The target is a DUF1878 domain-containing protein from Priestia koreensis: MEPLEARVRRLEYYIELALDANGVHKKPFFEMVIQHELEKEEVAAIYKLCEEVYERYVQQKKEGLVNYMPLLTHFVGMLNIKLPPHQTIQALWEQGMYTDLMKELFMLSSQVRG

The starting antibody Fv, with VH and VL each numbered sequentially: VH: QVQLVQSGAEVKKPGSSVKVSCKASGGTSIFYIISWVRQAPGQGLEWMGSILLFNGATNYAQKFQGRVTITADESTSTAYMELSSLRSEDTAVYYCARGVSGRFDHWGQGTLVTVSS VL: DIQMTQSPSSVSASVGDRVTITCRASQGGLIYYNWYQQKPGKAPKLLIYAISKLQSGVPSRFSGSGSGTDFTLTISSLQPEDFATYYCQQYDFHLTFGQGTKVEIK

Predicted complex (target, then binder):
Amino acid sequence: MEPLEARVRRLEYYIELALDANGVHKKPFFEMVIQHELEKEEVAAIYKLCEEVYERYVQQKKEGLVNYMPLLTHFVGMLNIKLPPHQTIQALWEQGMYTDLMKELFMLSSQVRG
Amino acid sequence: QVQLVQSGAEVKKPGSSVKVSCKASGGTSIFYIISWVRQAPGQGLEWMGSILLFNGATNYAQKFQGRVTITADESTSTAYMELSSLRSEDTAVYYCARGVSGRFDHWGQGTLVTVSS
Amino acid sequence: DIQMTQSPSSVSASVGDRVTITCRASQGGLIYYNWYQQKPGKAPKLLIYAISKLQSGVPSRFSGSGSGTDFTLTISSLQPEDFATYYCQQYDFHLTFGQGTKVEIK
């Protein structure tokens, strides 16, 4: 029976090989998940957050409401503390996840200084 | 460990403005919100607004829109709440709180603002 | 905005009693709910977050539960330091607190 630590080291090496082979740089949000050591449940919570904000975004658009600042403040206030908000928004956008929403949040997170 | 320290109590006349400060210390992240919550004597908690320290973005409660201005100095990790056109009904303790991962995990000690003629 | 209604407004109880406080949201959904304790002259203190998760350093006699629009804070065996006012909070795009429940010595 293989010791747990030896199995972990082997799997870490396989992951390194797999990332190299698949060009992980094209998946910037997954790269952040790995880099910041997020667990599966933490990632699932981020997806649930994105879904919640996206549903509110779609509803606001249907109603003609254009102030999206509450969406940004909610996203930041709910986001896992391990992740920097601006870079996370950019990574989700670049990976093609919730693209319309993430573009809006990126612009808002980039511009405001007060 | 995180600590929020607020400025001292103030006595104001109706029609004037008040500016309360909230300095965050003991943490390494600036990726959270600071919220302002007030409590009138004998009453419950009322959210006024929030600010993102890292870029100054704000979100205000509708009730206070137009009267409240929340600002931040990222370099000193200090948030400010300014409430204008004060009335006697604005007499309250004003708290700041740190919002992280969907909760207020740390609160300031509170600042009593008394509005009287 | 969502309204949060707590009941009861006050509870008169003895040390060792089980105390239950309820909170009802005006509309349901995927809404994040928290509970805070506040003692006179002090800032609120976080007890429970995400409906049922216990904040670090909070005694296990505190628990939270609920679904839909109905949420409950339970103190399984009331202690002298638990006499305080308790607030539920919905953490949404605009934040809302319940009106509070005062737990008093009987």
């Amino acid at each position: 029976m293989e010791p747990l630590e030896a199995r972990v080291r082997r799997l870490e090496y396989y992951i390194e090989l797999a990332l190299d082979a698949n060009g992980v740089h094209k998946k910037p949000f997954f790269e952040m998940v790995i880099q910041h050591e997020l667990e599966k449940e933490e990632v699932a919570a981020i997806y649930k957050l994105c879904e919640e904000v996206y549903e509110r975004y779609v509803q606001q658009k249907k109603e003609g409401l254009v102030n999206y600042m509450p969406l940004l403040t909610h996203f930041v206030g709910m986001l896992n503390i391990k992740l920097p908000p601006h870079q996370t928004i950019q990574a989700l956008w670049e990976q093609g996840m919730y693209t319309d929403l993430m573009k809006e949040l990126f612009m808002l997170s980039s511009q405001v200084r007060g | 460990q995180v600590q929020l320290v607020q400025s001292g109590a103030e006595v104001k006349k109706p029609g004037s403005s008040v500016k309360v400060s909230c300095k965050a210390s003991g943490g390494t992240s600036i990726f959270y919100i600071i919220s302002w919550v007030r409590q009138a004597p004998g009453q419950g908690l009322e959210w006024m607004g929030s600010i993102l320290l890292f870029n100054g973005a704000t979100n205000y409660a509708q009730k206070f829109q137009g009267r409240v201005t929340i600002t931040a100095d990222e370099s000193t990790s200090t948030a400010y709440m300014e409430l204008s056109s004060l009335r006697s009904e604005d007499t309250a303790v004003y708290y700041c709180a740190r919002g992280v991962s969907g909760r207020f995990d740390h609160w300031g000690q509170g600042t009593l603002v008394t509005v009287s003629s | 905005d969502i309204q949060m209604t707590q009941s009861p407004s006050s509870v008169s109880a003895s040390v060792g009693d089980r105390v239950t406080i309820t909170c009802r949201a005006s509309q349901g959904g995927l809404i994040y709910y928290n509970w805070y304790q506040q003692k006179p002259g002090k800032a609120p203190k976080l007890l429970i977050y995400a409906i049922s998760k216990l904040q670090s350093g909070v005694p296990s006699r505190f628990s939270g539960s609920g679904s839909g629009t109905d949420f409950t804070l339970t103190i399984s065996s009331l202690q002298p330091e638990d006499f305080a006012t308790y607030y539920c909070q919905q953490y949404d795009f605009h934040l809302t607190f319940g009106q509070g429940t005062k737990v008093e010595i009987k």

All structures and effects described here are computed predictions, and none has been checked by experiment.

VH Leu52, in CDR-H2, rests against target Leu72, Thr73 and Val76. What happens when L52Y puts an aromatic ring there?

Result: The mutant is predicted to bind much more weakly than the starting design, which remains our reference. No reliable pose emerges, but a plausible reason is that the rigid ring overfills a space that fits leucine.

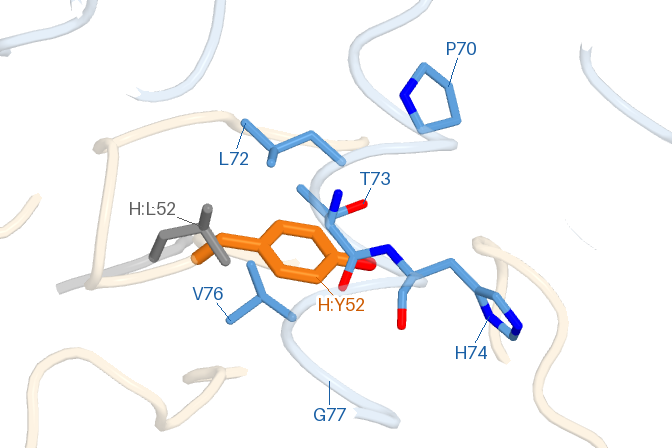
VH L52Y overlaid on the reference pose, with the old side chain in gray, the new one in orange, and target residues including Leu72, Thr73 and Val76 in blue. Throughout, dashed lines are the polar contacts of just the one model drawn; the text goes by what most predictions agree on, which may be fewer bonds.

Would the same three target residues accept a slimmer, charged side chain, as in VH L52E?

Result: Predicted binding is greatly reduced, and the antibody's placement is uncertain. A carboxylate would probably shed water against this largely nonpolar patch without finding a compensating charge.

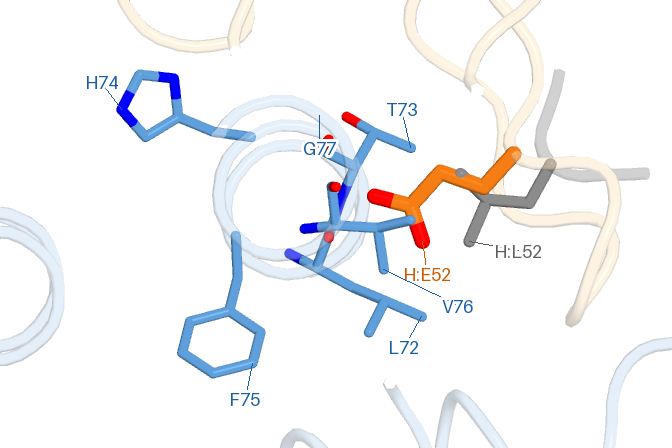
VH L52E overlaid on the reference pose, beside target Leu72, Thr73 and Val76.

VH Asn55 only brushes target Leu72, Leu108, Ser109 and Arg113. How much does N55Q matter, given that it keeps the amide and adds one methylene?

Result: The modelled interaction gets much weaker, with no dependable pose. Such light contacts do not explain so large a loss, though the loop's shape may depend on asparagine.

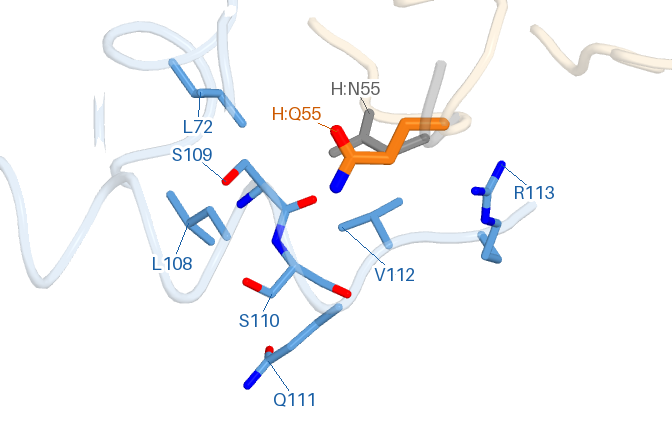
VH N55Q overlaid on the reference pose, near target Leu72, Leu108, Ser109 and Arg113.

In CDR-L3, VL Asp92 lies close to another negative charge, target Glu52. What does D92P do?

Result: Predicted binding is essentially unchanged, so the mutation is not kept. Proline meets target His74 and Met78, while VL Phe93 loses contact with target Val53. Any relief of charge repulsion may be offset by adjustments in the loop.

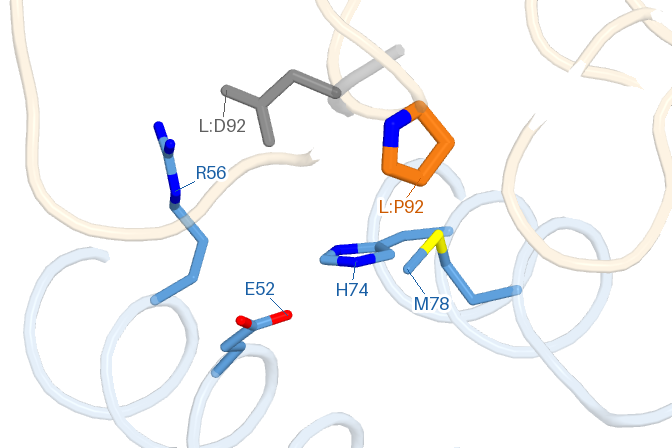
VL D92P with target Glu52, Arg56, His74 and Met78.

Next door, VL Phe93 lies against target Val53, Arg56, Leu71 and His74. What follows from adding a hydroxyl with F93Y?

Result: This mutant is predicted to bind more weakly, and its pose is unresolved. In this setting, the hydroxyl may lack room or a hydrogen-bond partner.

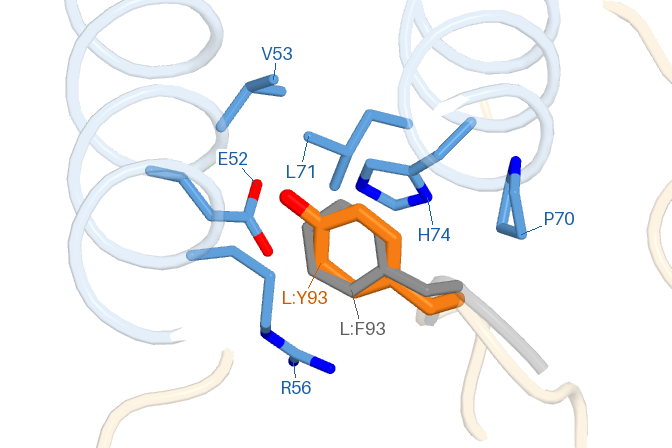
VL F93Y among target Val53, Arg56, Leu71 and His74.

VH Ser101, in CDR-H3, hydrogen-bonds to target Gly77, backbone to backbone. Does the side chain matter when S101W enlarges it?

Result: Predicted binding falls sharply, and no clear pose is found. A backbone bond requires the chains to approach closely, which a bulky indole could prevent.

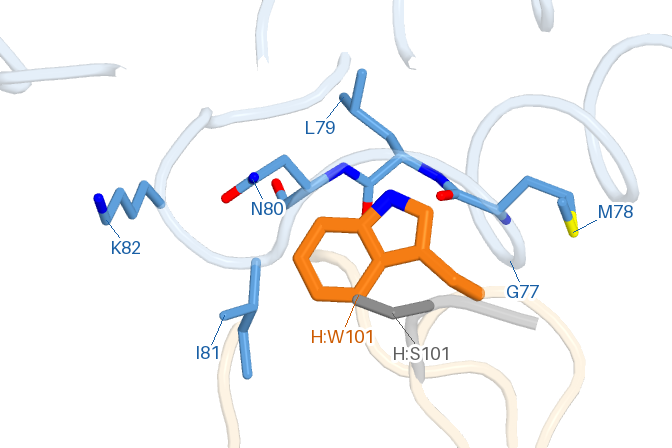
VH S101W overlaid on the reference pose, along target Gly77 to Lys82.

VH Asn59 touches target Pro70 and Thr73, VH Gly102 shares a backbone hydrogen bond with target Gly77, and VL Leu30 grazes target Glu52. How does VH N59L/G102D fare together with VL L30K?

Result: The modelled interaction becomes far weaker, leaving no trustworthy contacts to inspect. Aspartate might disturb the backbone pairing, but the three mutations cannot be judged separately.

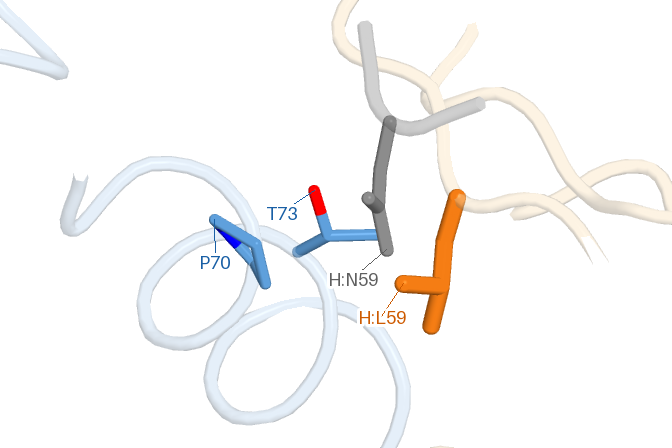
VH N59L beside target Pro70 and Thr73.

Recall the light contacts of VH Asn55 and the backbone bond of VH Ser101; VH Gly56 has no steady partner. What if all three take on charges, in N55R/G56D/S101E?

Result: Predicted binding is greatly reduced, and the complex has no well-defined arrangement. VH positions 55 and 101 are each sensitive to a single mutation, so either could contribute, as could the loss of a flexible glycine.

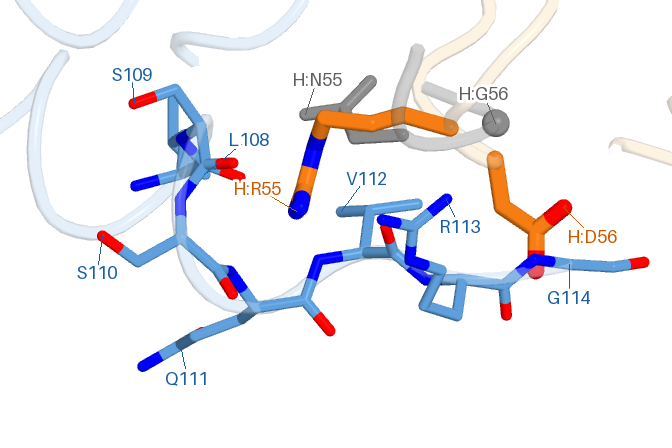
VH N55R/G56D overlaid on the reference pose, along target Leu108 to Gly114.

VH Phe54 leans on target Ser109. What happens when F54L keeps it hydrophobic but removes the ring?

Result: The mutant is predicted to bind more weakly and cannot be placed reliably. Leucine may lack the reach or flat face needed to cover this part of the target.

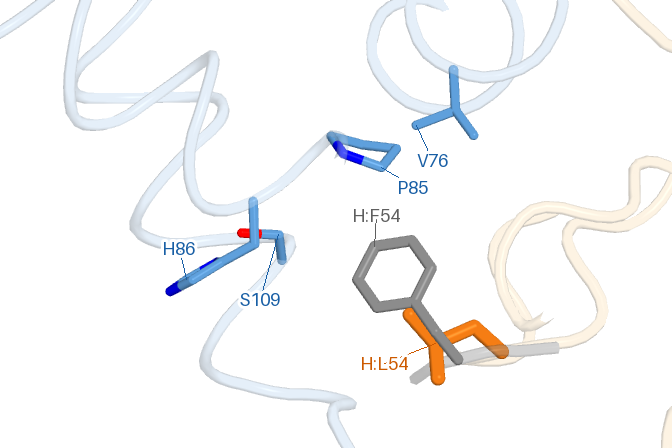
VH F54L with target Val76, Pro85, His86 and Ser109.

VH Gly99, in CDR-H3, makes no lasting contact with the target. What would you expect from giving it a ring with G99F?

Result: Predicted binding is improved, and this mutant becomes the reference. The ring settles against target Gly77, although VH Asn59 loses target Pro70 and VL Phe93 loses target Val53. A glycine leaves the backbone of a helix exposed, and phenylalanine probably helps by covering that surface.

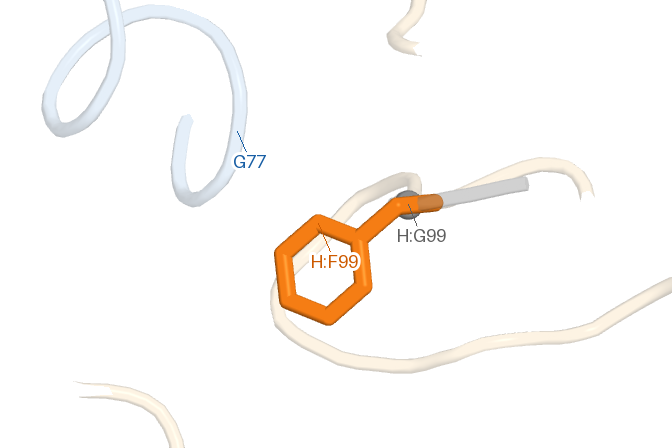
VH G99F beside target Gly77.

VH Leu53 likewise has no steady partner on the target. What does a ring do here, in L53Y?

Result: The modelled interaction stays about the same, and leucine is retained. Tyrosine finds no lasting contact either, which suggests that its extra surface goes unused.

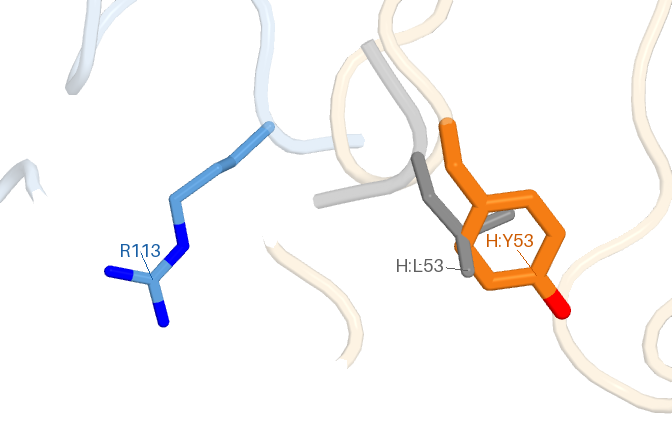
VH L53Y with target Arg113.

In the current reference, VL Asp92 forms a salt bridge with target Arg56. What happens when D92K reverses its charge?

Result: The mutant is predicted to bind more tightly, so VL D92K joins VH G99F in the reference. Lysine only skims target Glu52 and His74. Elsewhere, VL Phe93 gains a backbone hydrogen bond to target His74, VH Ile33 reaches target Val76, and VH Tyr32 replaces VH Phe31 against target Pro85. A positive charge near target Glu52, or these wider shifts, may outweigh the lost salt bridge. Removing the acid alone seems insufficient, since proline makes little difference in the starting design.

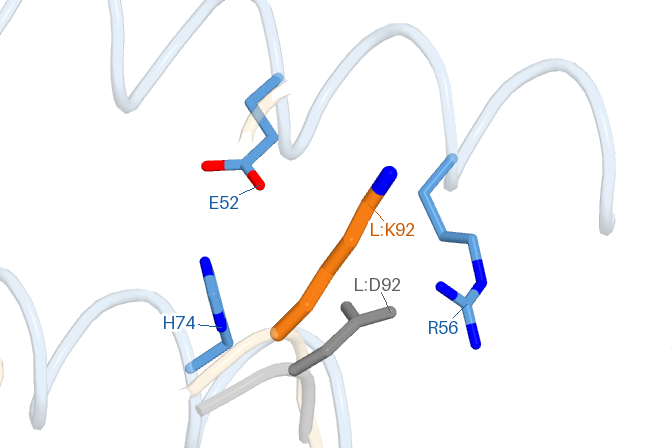
VL D92K with target Glu52, Arg56 and His74.

VH Gly56 now makes a glancing contact with target Arg113. What comes of adding a side chain with G56L?

Result: Predicted binding is about unchanged, and the reference stands. Leucine reaches target Gly114, and VH Phe31 picks up target Leu83, Pro84 and Pro85. However, VH Tyr32 leaves target Pro85, and VH Ser101 loses a hydrogen bond to the backbone of target Ile81. The gains and losses may cancel.

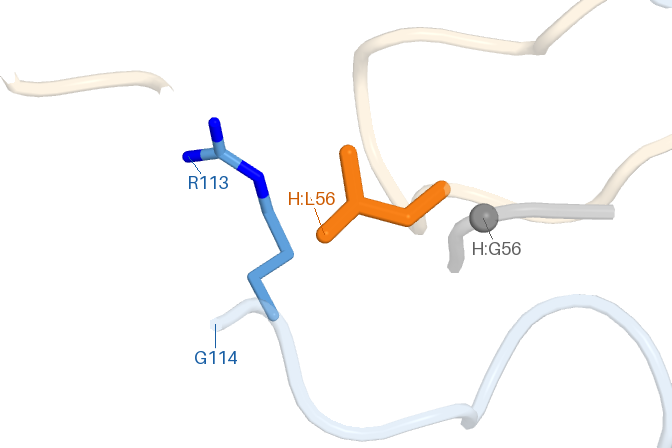
VH G56L beside target Arg113 and Gly114.

VH Gly102 pairs its backbone with that of target Gly77. How does this position respond to G102R alone?

Result: The modelled interaction gets far weaker, with no convincing pose. Arginine's length or charge is probably hard to accommodate where the backbones come so close.

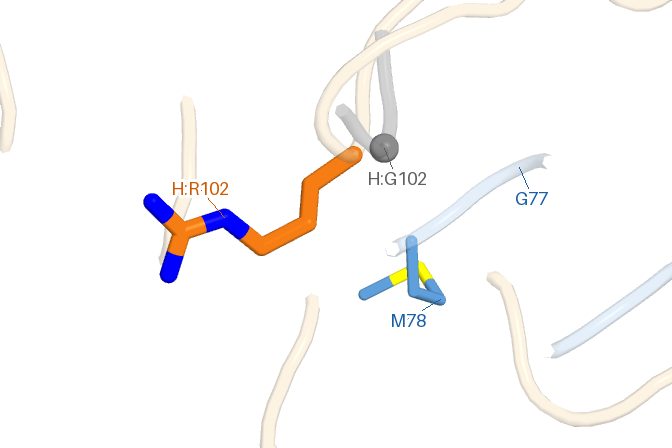
VH G102R with target Gly77 and Met78.

VH Val100 touches target Ile81, VH Ser101 hydrogen-bonds to the backbones of target Gly77, Leu79 and Ile81, and VL Tyr91 sits against target His74 and Met78. What if all three grow, through VH V100F/S101Y and VL Y91W?

Result: The mutant is predicted to bind much more weakly, and its position on the target is unclear. Crowding at VH position 101 would fit the S101W outcome, although the other mutations may share responsibility.

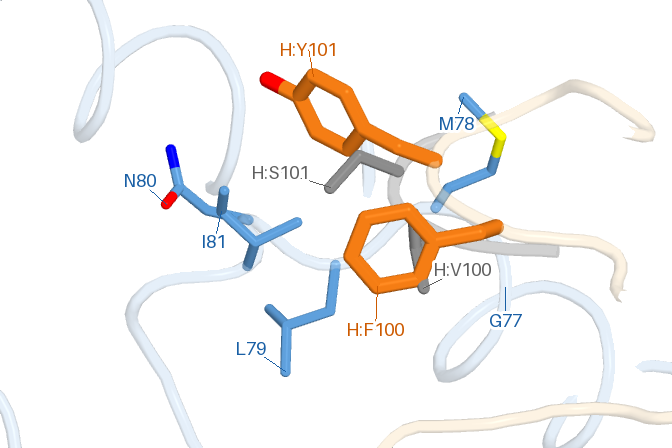
VH V100F/S101Y along target Gly77 to Ile81.

In the reference, VH Phe31 has no steady contact, VH Tyr32 covers target Val76 and Pro85, and VL Tyr91 still meets target His74 and Met78. What do you expect of VH F31W/Y32L combined with VL Y91M?

Result: Predicted binding is greatly improved, and all three mutations enter the reference. VH Trp31 spans target Val76, Pro85, His86 and Ser109, VH Leu32 has no stable contact, and VL Met91 lies against target Met78. VH Ala57 gains a backbone hydrogen bond to target Thr73, and VH Asn59 regains target Pro70 and Thr73. In exchange, VH Phe54 leaves target Val76, and hydrogen bonds disappear between VH Ser101 and target Leu79 and between VL Phe93 and target His74. The broad indole may fill space that tyrosine vacates while flexible methionine adapts to its neighbour, but no mutant separates these contributions.

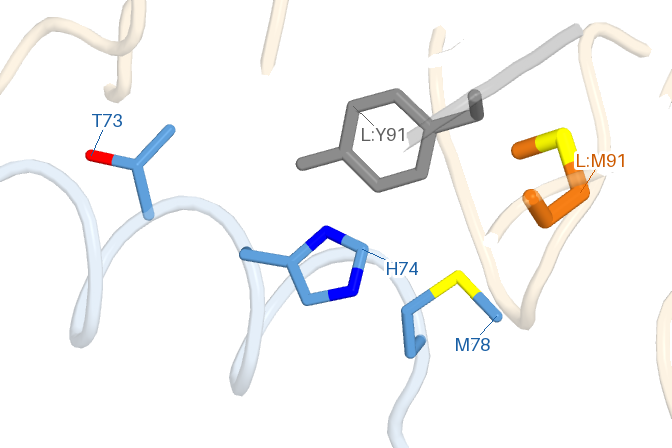
VL Y91M with target Thr73, His74 and Met78.

VL Phe93 now contacts target Arg56, Pro70, Leu71 and His74. How does F93Y fare in these surroundings?

Result: This time predicted binding is roughly unchanged, and phenylalanine stays. Tyrosine keeps the contacts with target Arg56, Leu71 and His74 and makes backbone hydrogen bonds to target Glu52 and His74. The intervening mutations may have seated the loop differently, so that the hydroxyl is tolerated without a net gain.

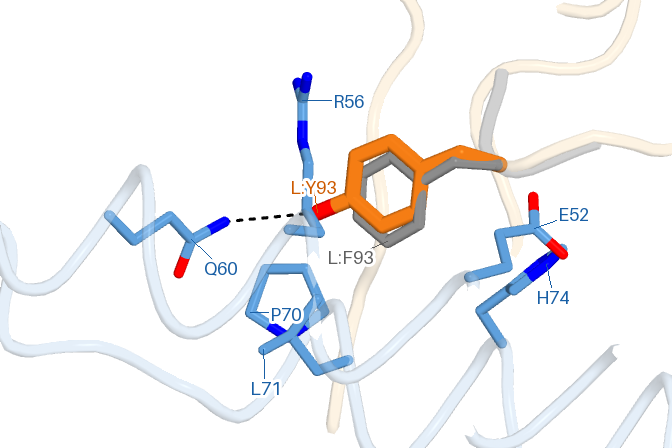
VL F93Y among target Glu52, Arg56, Leu71 and His74.

VH Gly102 still holds its backbone bond to target Gly77. What does a neutral amide do there, in G102N?

Result: The modelled interaction is about as strong as before, so glycine is kept. Asparagine preserves the bond and also touches target Met78. Glycine is therefore not essential, and a modest, uncharged side chain may fit where arginine does not, though the two are tested on different references.

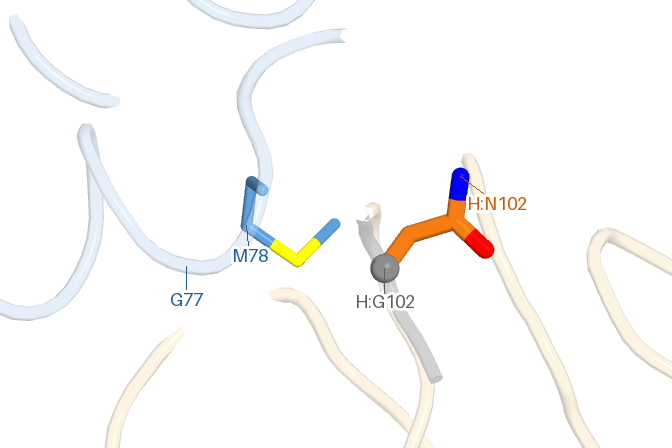
VH G102N beside target Gly77 and Met78.

The best design overall carries VH F31W/Y32L/G99F and VL Y91M/D92K. It has a confidently modelled interface and is predicted to bind much more tightly than the starting antibody: VH: QVQLVQSGAEVKKPGSSVKVSCKASGGTSIWLIISWVRQAPGQGLEWMGSILLFNGATNYAQKFQGRVTITADESTSTAYMELSSLRSEDTAVYYCARFVSGRFDHWGQGTLVTVSS VL: DIQMTQSPSSVSASVGDRVTITCRASQGGLIYYNWYQQKPGKAPKLLIYAISKLQSGVPSRFSGSGSGTDFTLTISSLQPEDFATYYCQQMKFHLTFGQGTKVEIK

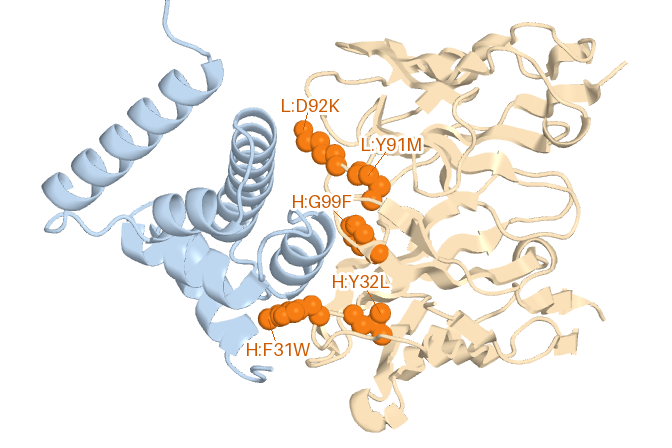
The whole final complex, with the target in pale blue, the antibody in pale orange, and side chains that differ from the start as orange spheres.

So what does this target want from a binder? The predictions favor a close approach to target Gly77, with backbone hydrogen bonds from VH Ser101 and Gly102 and an aromatic ring at VH position 99. They favor keeping a small serine at VH position 101, where it also bonds to the backbone of target Ile81, and glycine or asparagine at VH position 102.

Around that centre, the favored contacts are mostly hydrophobic: VH Leu52 on target Leu72 and Val76, VH Phe54 on target Ser109, and the ring of VL Phe93 among target Arg56, Pro70, Leu71 and His74. VH Trp31 near target Pro85 and VL Met91 on target Met78 are supported as a set with VH Leu32. Among polar residues, the predictions favor lysine over aspartate at VL position 92, beside target Glu52, and keeping VH Asn55, which hydrogen-bonds to the backbone of target Leu108 in the final model.

They argue against tyrosine or an acid at VH position 52, losing the ring at VH 54, lengthening the amide at VH 55, bulk at VH 101 and arginine at VH 102. The larger side chains tried at VH 53 and 56 bring no predicted gain.